A minibinder against a Microbacteriaceae HAD superfamily hydrolase

The binder covers a surface near the C-terminus of a HAD superfamily hydrolase (TIGR01509 family) from Microbacteriaceae. This surface consists of an exposed strand edge, flanked by helices and loops that mix hydrophobic and charged side chains. All structures here are predictions, and every effect on binding is computed from them rather than measured.

Target sequence: MARAVLLDFFNTLAVRSSKGLWIDAALRQIGSGDEVAREALTARLSQVWLVARSLFPAENWDLHPAKHRSTFIAAISHDGVATPALAEALYDVMPDQVEMNRGAEDFVRAIHDQGKKLAIVSNTALDVRPILQRWGLESLFDAVVLSYEVGCVKPDPAIFRVAARELGVEAPDCVMIGDTPVDDTGAVAVGMQSVIAQPEQMWRAFELVLGGSRR

Starting binder, 64 residues: MSEEEDLLAEARRIFEEAYRLGKGVTGFEADDETVIVQTENAAFVFRRTDLEDVRRFFLMLRDR

The binder's third strand pairs with the target's strand: binder residues Asn41, Ala43 and Val45 make backbone hydrogen bonds along target Ser194 and Ile196. Binder Phe44 rests against target Thr185 and Ile196, while Thr34 and Ile36, on the binder's second strand, lie against target Arg204.

Variant 1. R47A shortens binder Arg47, a third-strand residue that forms a salt bridge with target Glu200 and leans on target Gln201. The variant is predicted to bind better than the start and becomes the best design so far. Alanine keeps the Gln201 contact and gives up the salt bridge, which suggests that the ion pair does not repay the cost of holding a long, flexible side chain here.

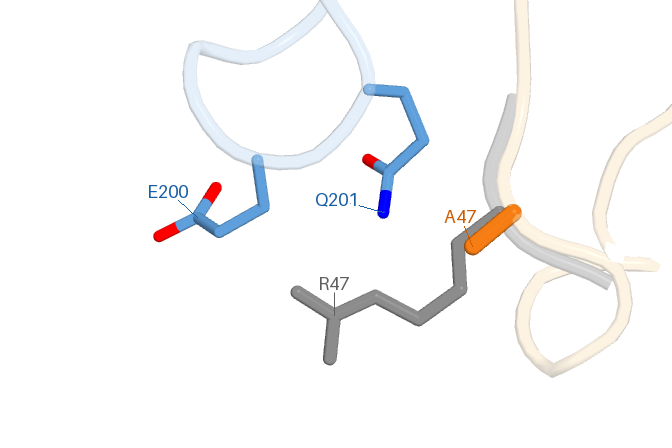
R47A beside target Glu200 and Gln201, with the old side chain in gray, the new one in orange and target residues in blue. Throughout, dashed lines are the polar contacts of just the one model drawn; some don't hold up in repeat predictions, and the text doesn't count them.

Variant 2. V45I adds a carbon to binder Val45, which bonds to the backbone of target Ile196 and sits among target Ala197, Arg204 and Ala205. Predicted binding is about level with the best design so far, so valine stays. Isoleucine makes the same contacts, and the site apparently accepts the small addition without rewarding it.

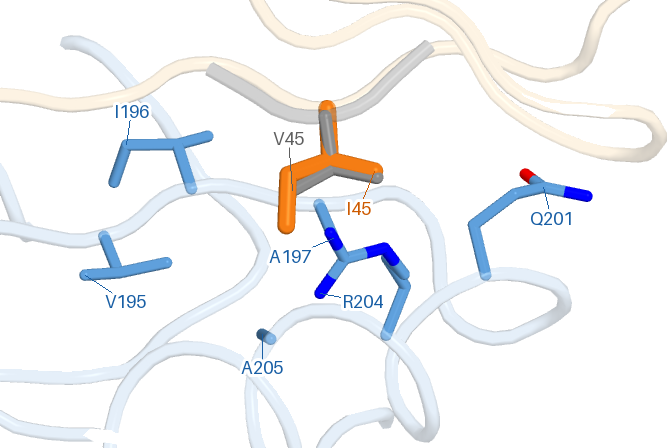
V45I with target Val195, Ile196, Ala197, Gln201, Arg204 and Ala205.

Variant 3. F46Q puts a polar amide in place of binder Phe46, a third-strand residue that only grazes target Gln201. This variant is predicted to bind worse and is set aside. Glutamine has the same marginal contact, so the interface does not explain the loss. The ring may instead support the binder's own fold.

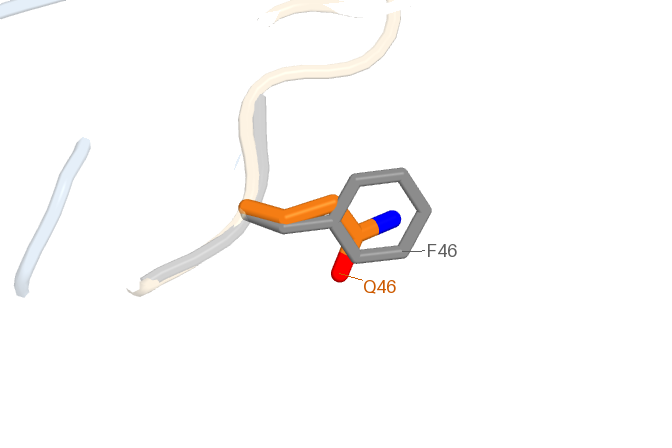
F46Q, with no target residue near enough to be drawn.

Variant 4. V45Y places a large aromatic side chain where binder Val45 meets target Ala197, Arg204 and Ala205. The result is predicted to bind far worse, and valine is retained. No reliable placement of the binder emerges, so new contacts cannot be assigned. A space that takes valine or isoleucine is probably too tight for tyrosine, and crowding here could disrupt the strand pairing.

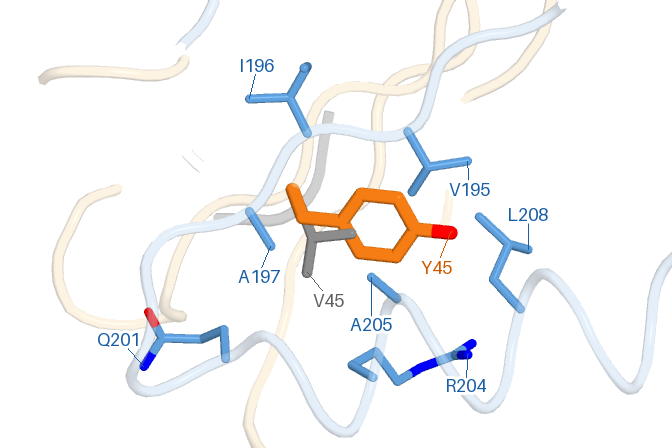
V45Y laid onto the earlier design's pose, with target Val195, Ile196, Ala197, Gln201, Arg204, Ala205 and Leu208.

Variant 5. E33D shortens binder Glu33, a loop residue lying against target Trp203, while keeping its negative charge. The prediction is essentially unchanged, and glutamate stays. Aspartate still reaches Trp203, so the exact length of the acidic side chain seems unimportant.

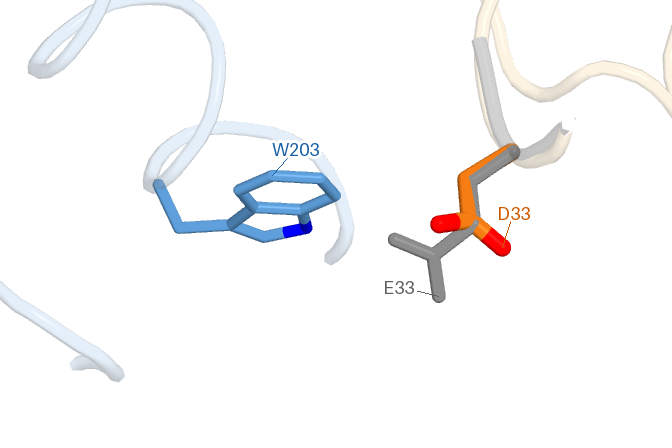
E33D next to target Trp203.

Variant 6. D6R reverses the charge of binder Asp6, which sits in the first helix and has no lasting contact with the target. The design is predicted to bind better, and D6R is carried forward with R47A. Arginine makes no lasting contact either, leaving the gain unexplained by the interface. It might ease repulsion within the binder's very acidic N-terminal stretch.

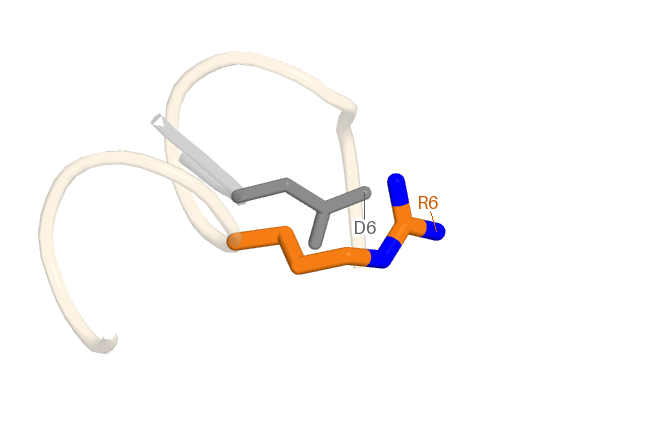
D6R, with no target residue close enough to show.

Variant 7. Q38F and F58L come together: binder Gln38, on the second strand, just brushes target Leu208, while binder Phe58, in the second helix, has no regular target partner. The pair is predicted to bind better, and both replacements join the best design so far. Phe38 settles against Leu208, and Leu58 remains outside the interface. Elsewhere, binder Asp31 loses a salt bridge to target Arg204, and binder Asn41 loses a hydrogen bond to target Gln193. Covering a leucine with an aromatic ring plausibly outweighs those losses, though the credit cannot be assigned to either replacement alone.

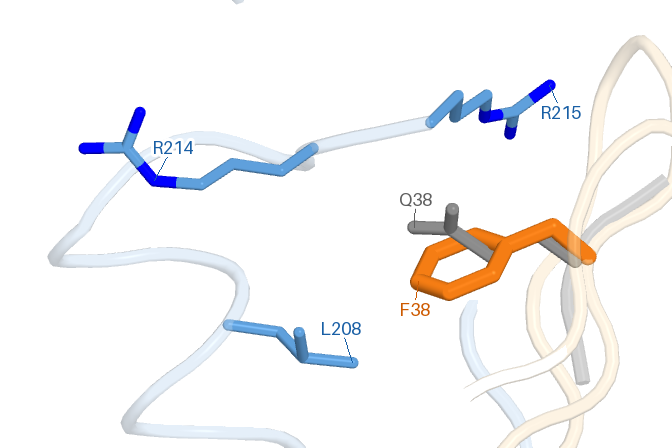
Q38F with target Leu208, Arg214 and Arg215.

Variant 8. N41D and A42T alter the entrance to the binder's third strand. Asn41 touches target Val188 and bonds to the backbone of target Ser194, which Ala42 also contacts. Binding is predicted to stay about the same, and neither replacement is kept. Asp41 preserves the earlier contacts, while Thr42 adds a hydrogen bond to Ser194. That bond may do little more than replace one to water, or the two replacements may offset each other.

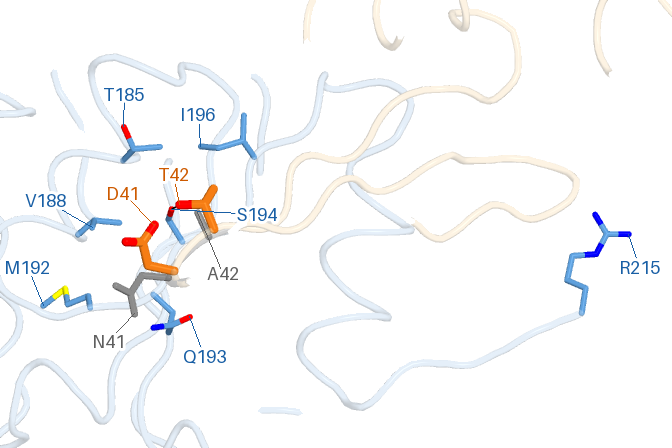
N41D and A42T with target Thr185, Val188, Met192, Gln193, Ser194, Ile196 and Arg215.

Variant 9. E29K is combined with A43T. Binder Glu29, on the first strand, only skims target Arg204 and Arg214 in the best design so far; binder Ala43 rests on target Val195 and pairs with Ser194 and Ile196. The variant is predicted to bind about equally well and is not adopted. Thr43 keeps alanine's contacts, and Lys29 grazes target Arg215. Binder Asp31 and Thr34 gain a salt bridge and a hydrogen bond, respectively, to target Arg204, and binder Phe38 reaches target Arg214. Threonine is probably tolerated because it suits a strand and leaves the backbone bonds intact.

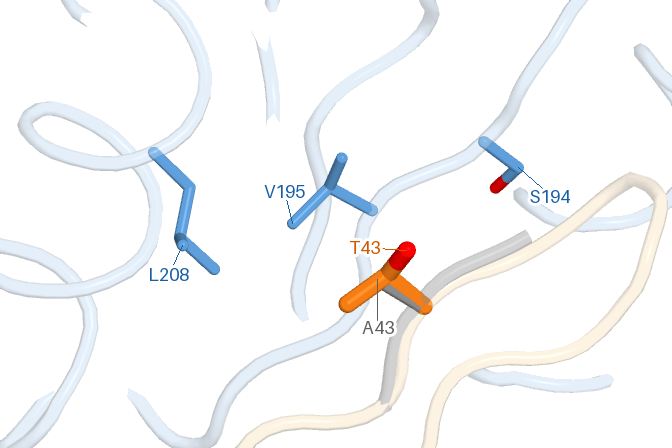
A43T with target Ser194, Val195 and Leu208.

Variant 10. I36K introduces a positive charge at binder Ile36, which lies against target Arg204. Predicted binding is far worse, so isoleucine stays. Lys36 contacts target Leu208 instead, and binder Glu33 leaves target Trp203 for a salt bridge with Arg204. Binder Ala43 and Val45 also lose their packing against target Val195 and Ala197, respectively. Isoleucine likely suits the nonpolar stem of the arginine, whereas lysine repels its charged tip and unsettles the neighbouring contacts.

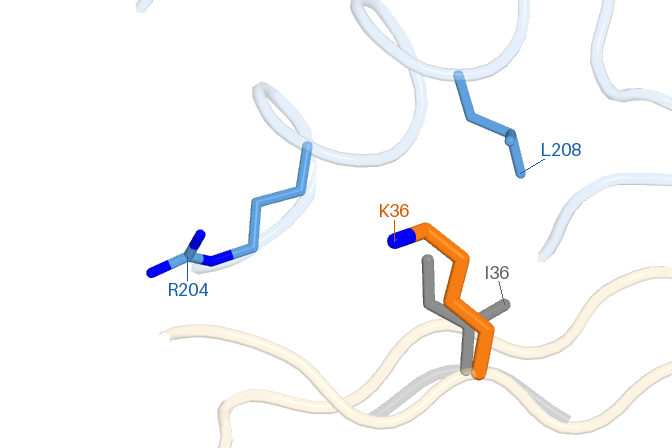
I36K with target Arg204 and Leu208.

Variant 11. E40K and A47M change binder Glu40, a loop residue with no persistent target contact, and binder Ala47, which touches target Gln201. Together they are predicted to bind worse, and both are dropped. Lys40 comes just within reach of target Gln193, and Met47 still meets Gln201. A cost for long side chains at position 47 would agree with the arginine result, but the charge reversal could equally be responsible.

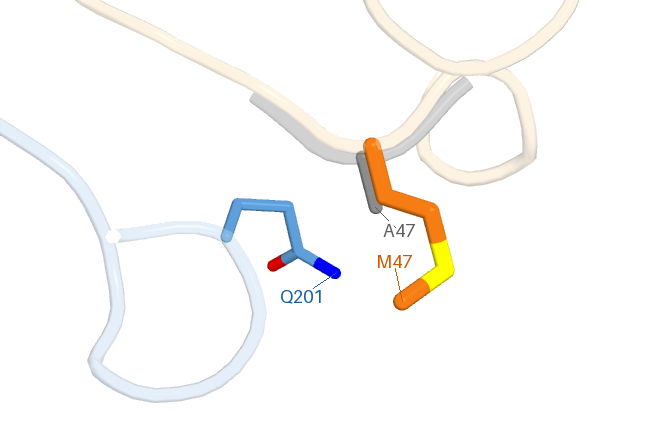
A47M beside target Gln201.

Variant 12. E33F exchanges the acidic binder Glu33, next to target Trp203, for an aromatic residue. This design is predicted to bind far worse and is not taken further. The binder adopts a different pose, in which Phe33 has no stable contact with the target. Since glutamate and aspartate both serve, this loop seems to prefer an acidic, or at least polar, residue. A nearby tryptophan does not guarantee ring stacking.

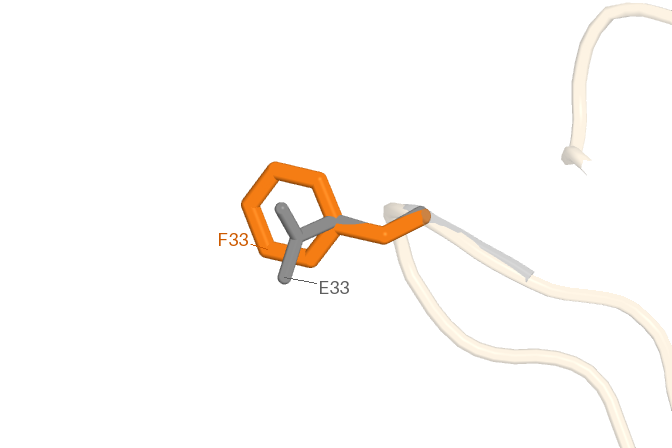
E33F with the old binder laid onto the new pose and no target residue near enough to be drawn.

Variant 13. I36R and T39R put arginines on the binder's second strand, where Ile36 contacts target Arg204 and Thr39 has no consistent target partner. The combination is predicted to bind far worse, and neither replacement is retained. The binder's position is too uncertain for contacts to be read. Repulsion between binder Arg36 and target Arg204 would match the lysine result, although T39R may contribute.

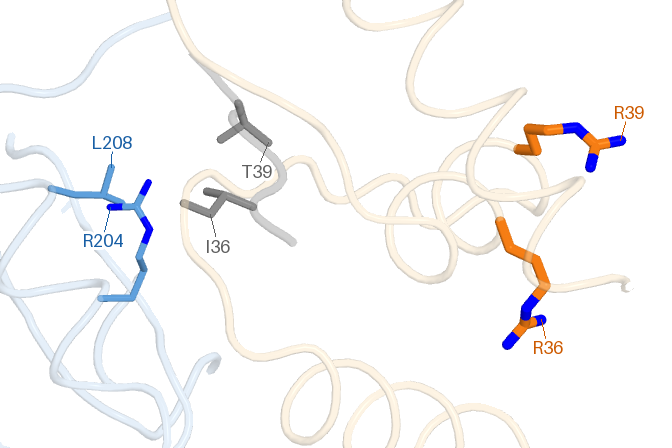
I36R and T39R laid onto the earlier design's pose, with target Arg204 and Leu208.

Variant 14. F46G removes the side chain of binder Phe46, which has only a glancing contact with target Gln201. The prediction is for worse binding, and phenylalanine remains. Glycine retains that faint contact, so the cause probably lies within the binder, where losing the ring could leave a cavity and loosen the pairing strand.

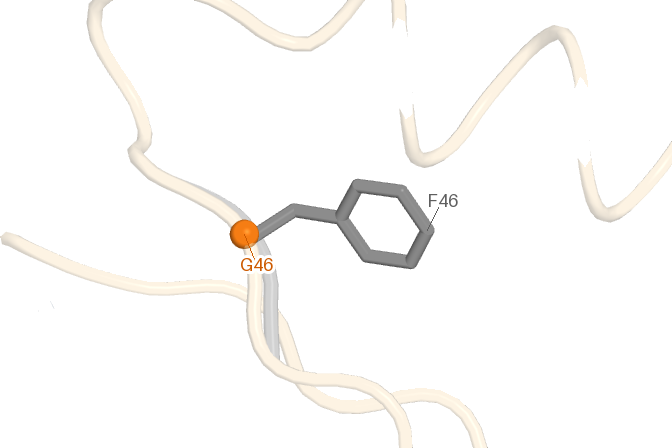
F46G, with no target residue within drawing range.

Variant 15. E29K, this time alone, reverses the charge of binder Glu29 at the fringe of target Arg204 and Arg214. It is predicted to bind much like the best design so far, which stays as it is. Lys29 holds no lasting target contact, while binder Asp31 gains a salt bridge and binder Thr34 a hydrogen bond to target Arg204. As in variant 9, these added polar contacts bring no net benefit, and the charge at position 29 appears to matter little.

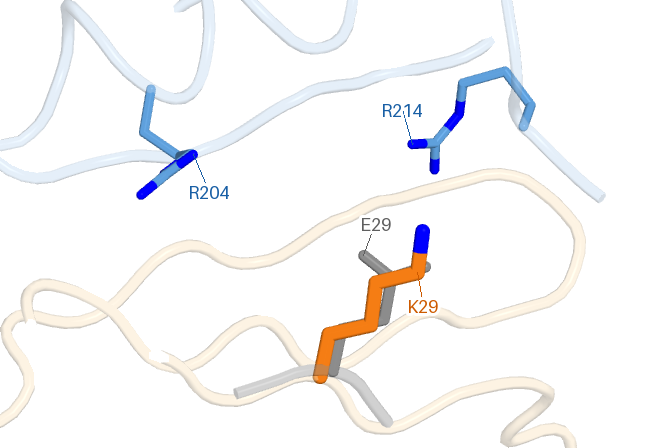
E29K with target Arg204 and Arg214.

Variant 16. F46L substitutes a smaller, branched hydrophobic side chain for binder Phe46, which scarcely reaches target Gln201. The variant is predicted to bind far worse and is discarded. Leu46 has the same slight contact, and the binder even gains a salt bridge from Asp31 to target Arg204 and a hydrogen bond from Asn41 to target Gln193. The contacts explain neither the loss nor why it exceeds those with glutamine and glycine. Together, the three replacements suggest that the binder needs the shape of the ring, beyond its hydrophobicity.

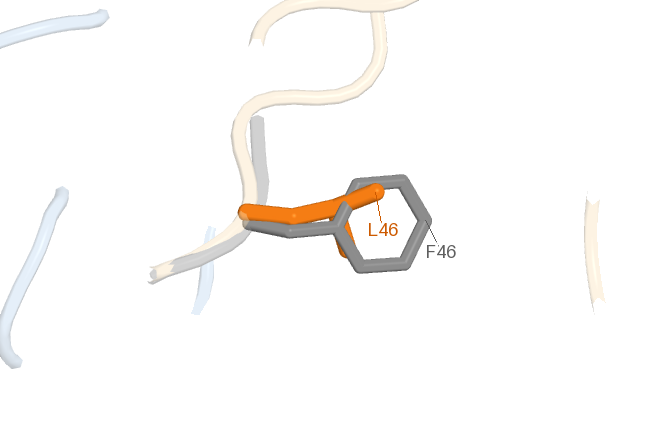
F46L, with no target residue close enough to appear.

The best design overall is variant 7, which carries R47A, D6R, Q38F and F58L and is predicted to bind far better than the start, with a confidently modelled interface.

Final sequence: MSEEERLLAEARRIFEEAYRLGKGVTGFEADDETVIVFTENAAFVFARTDLEDVRRFLLMLRDR

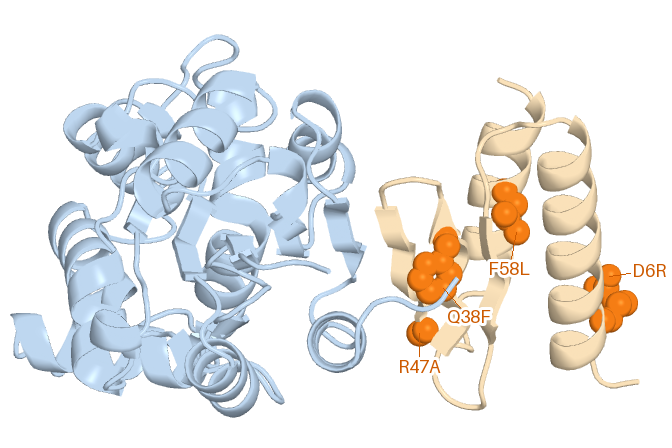
The whole final complex, with the target in pale blue, the binder in pale orange and side chains that differ from the start as orange spheres.

For this target, the predictions favor a binder that pairs its backbone with target Ser194 and Ile196 through binder positions 41, 43 and 45, with compact side chains along that strand. Alanine or threonine fits at 43 over target Val195, valine or isoleucine fits at 45 by target Ala197 and Arg204, and alanine is preferred to arginine at 47 by target Gln201. Binder Phe44 covers target Thr185 and Ile196, and binder Thr34 meets target Trp203 and Arg204, though alternatives at these positions are untested.

Around the paired strands, the predictions favor binder Ile36 against target Arg204 and an acidic residue at binder position 33 beside target Trp203. They also favor binder Phe38 over target Leu208, tested only together with Leu58, and binder Phe46 and Arg6 despite their little or no target contact. They argue against a side chain as bulky as tyrosine at 45, a positive charge at 36, phenylalanine at 33 and loss of the ring at 46. Extra salt bridges and hydrogen bonds around the rim do not reliably improve predicted binding, so an undisturbed strand pairing with well-fitted packing beside it comes first.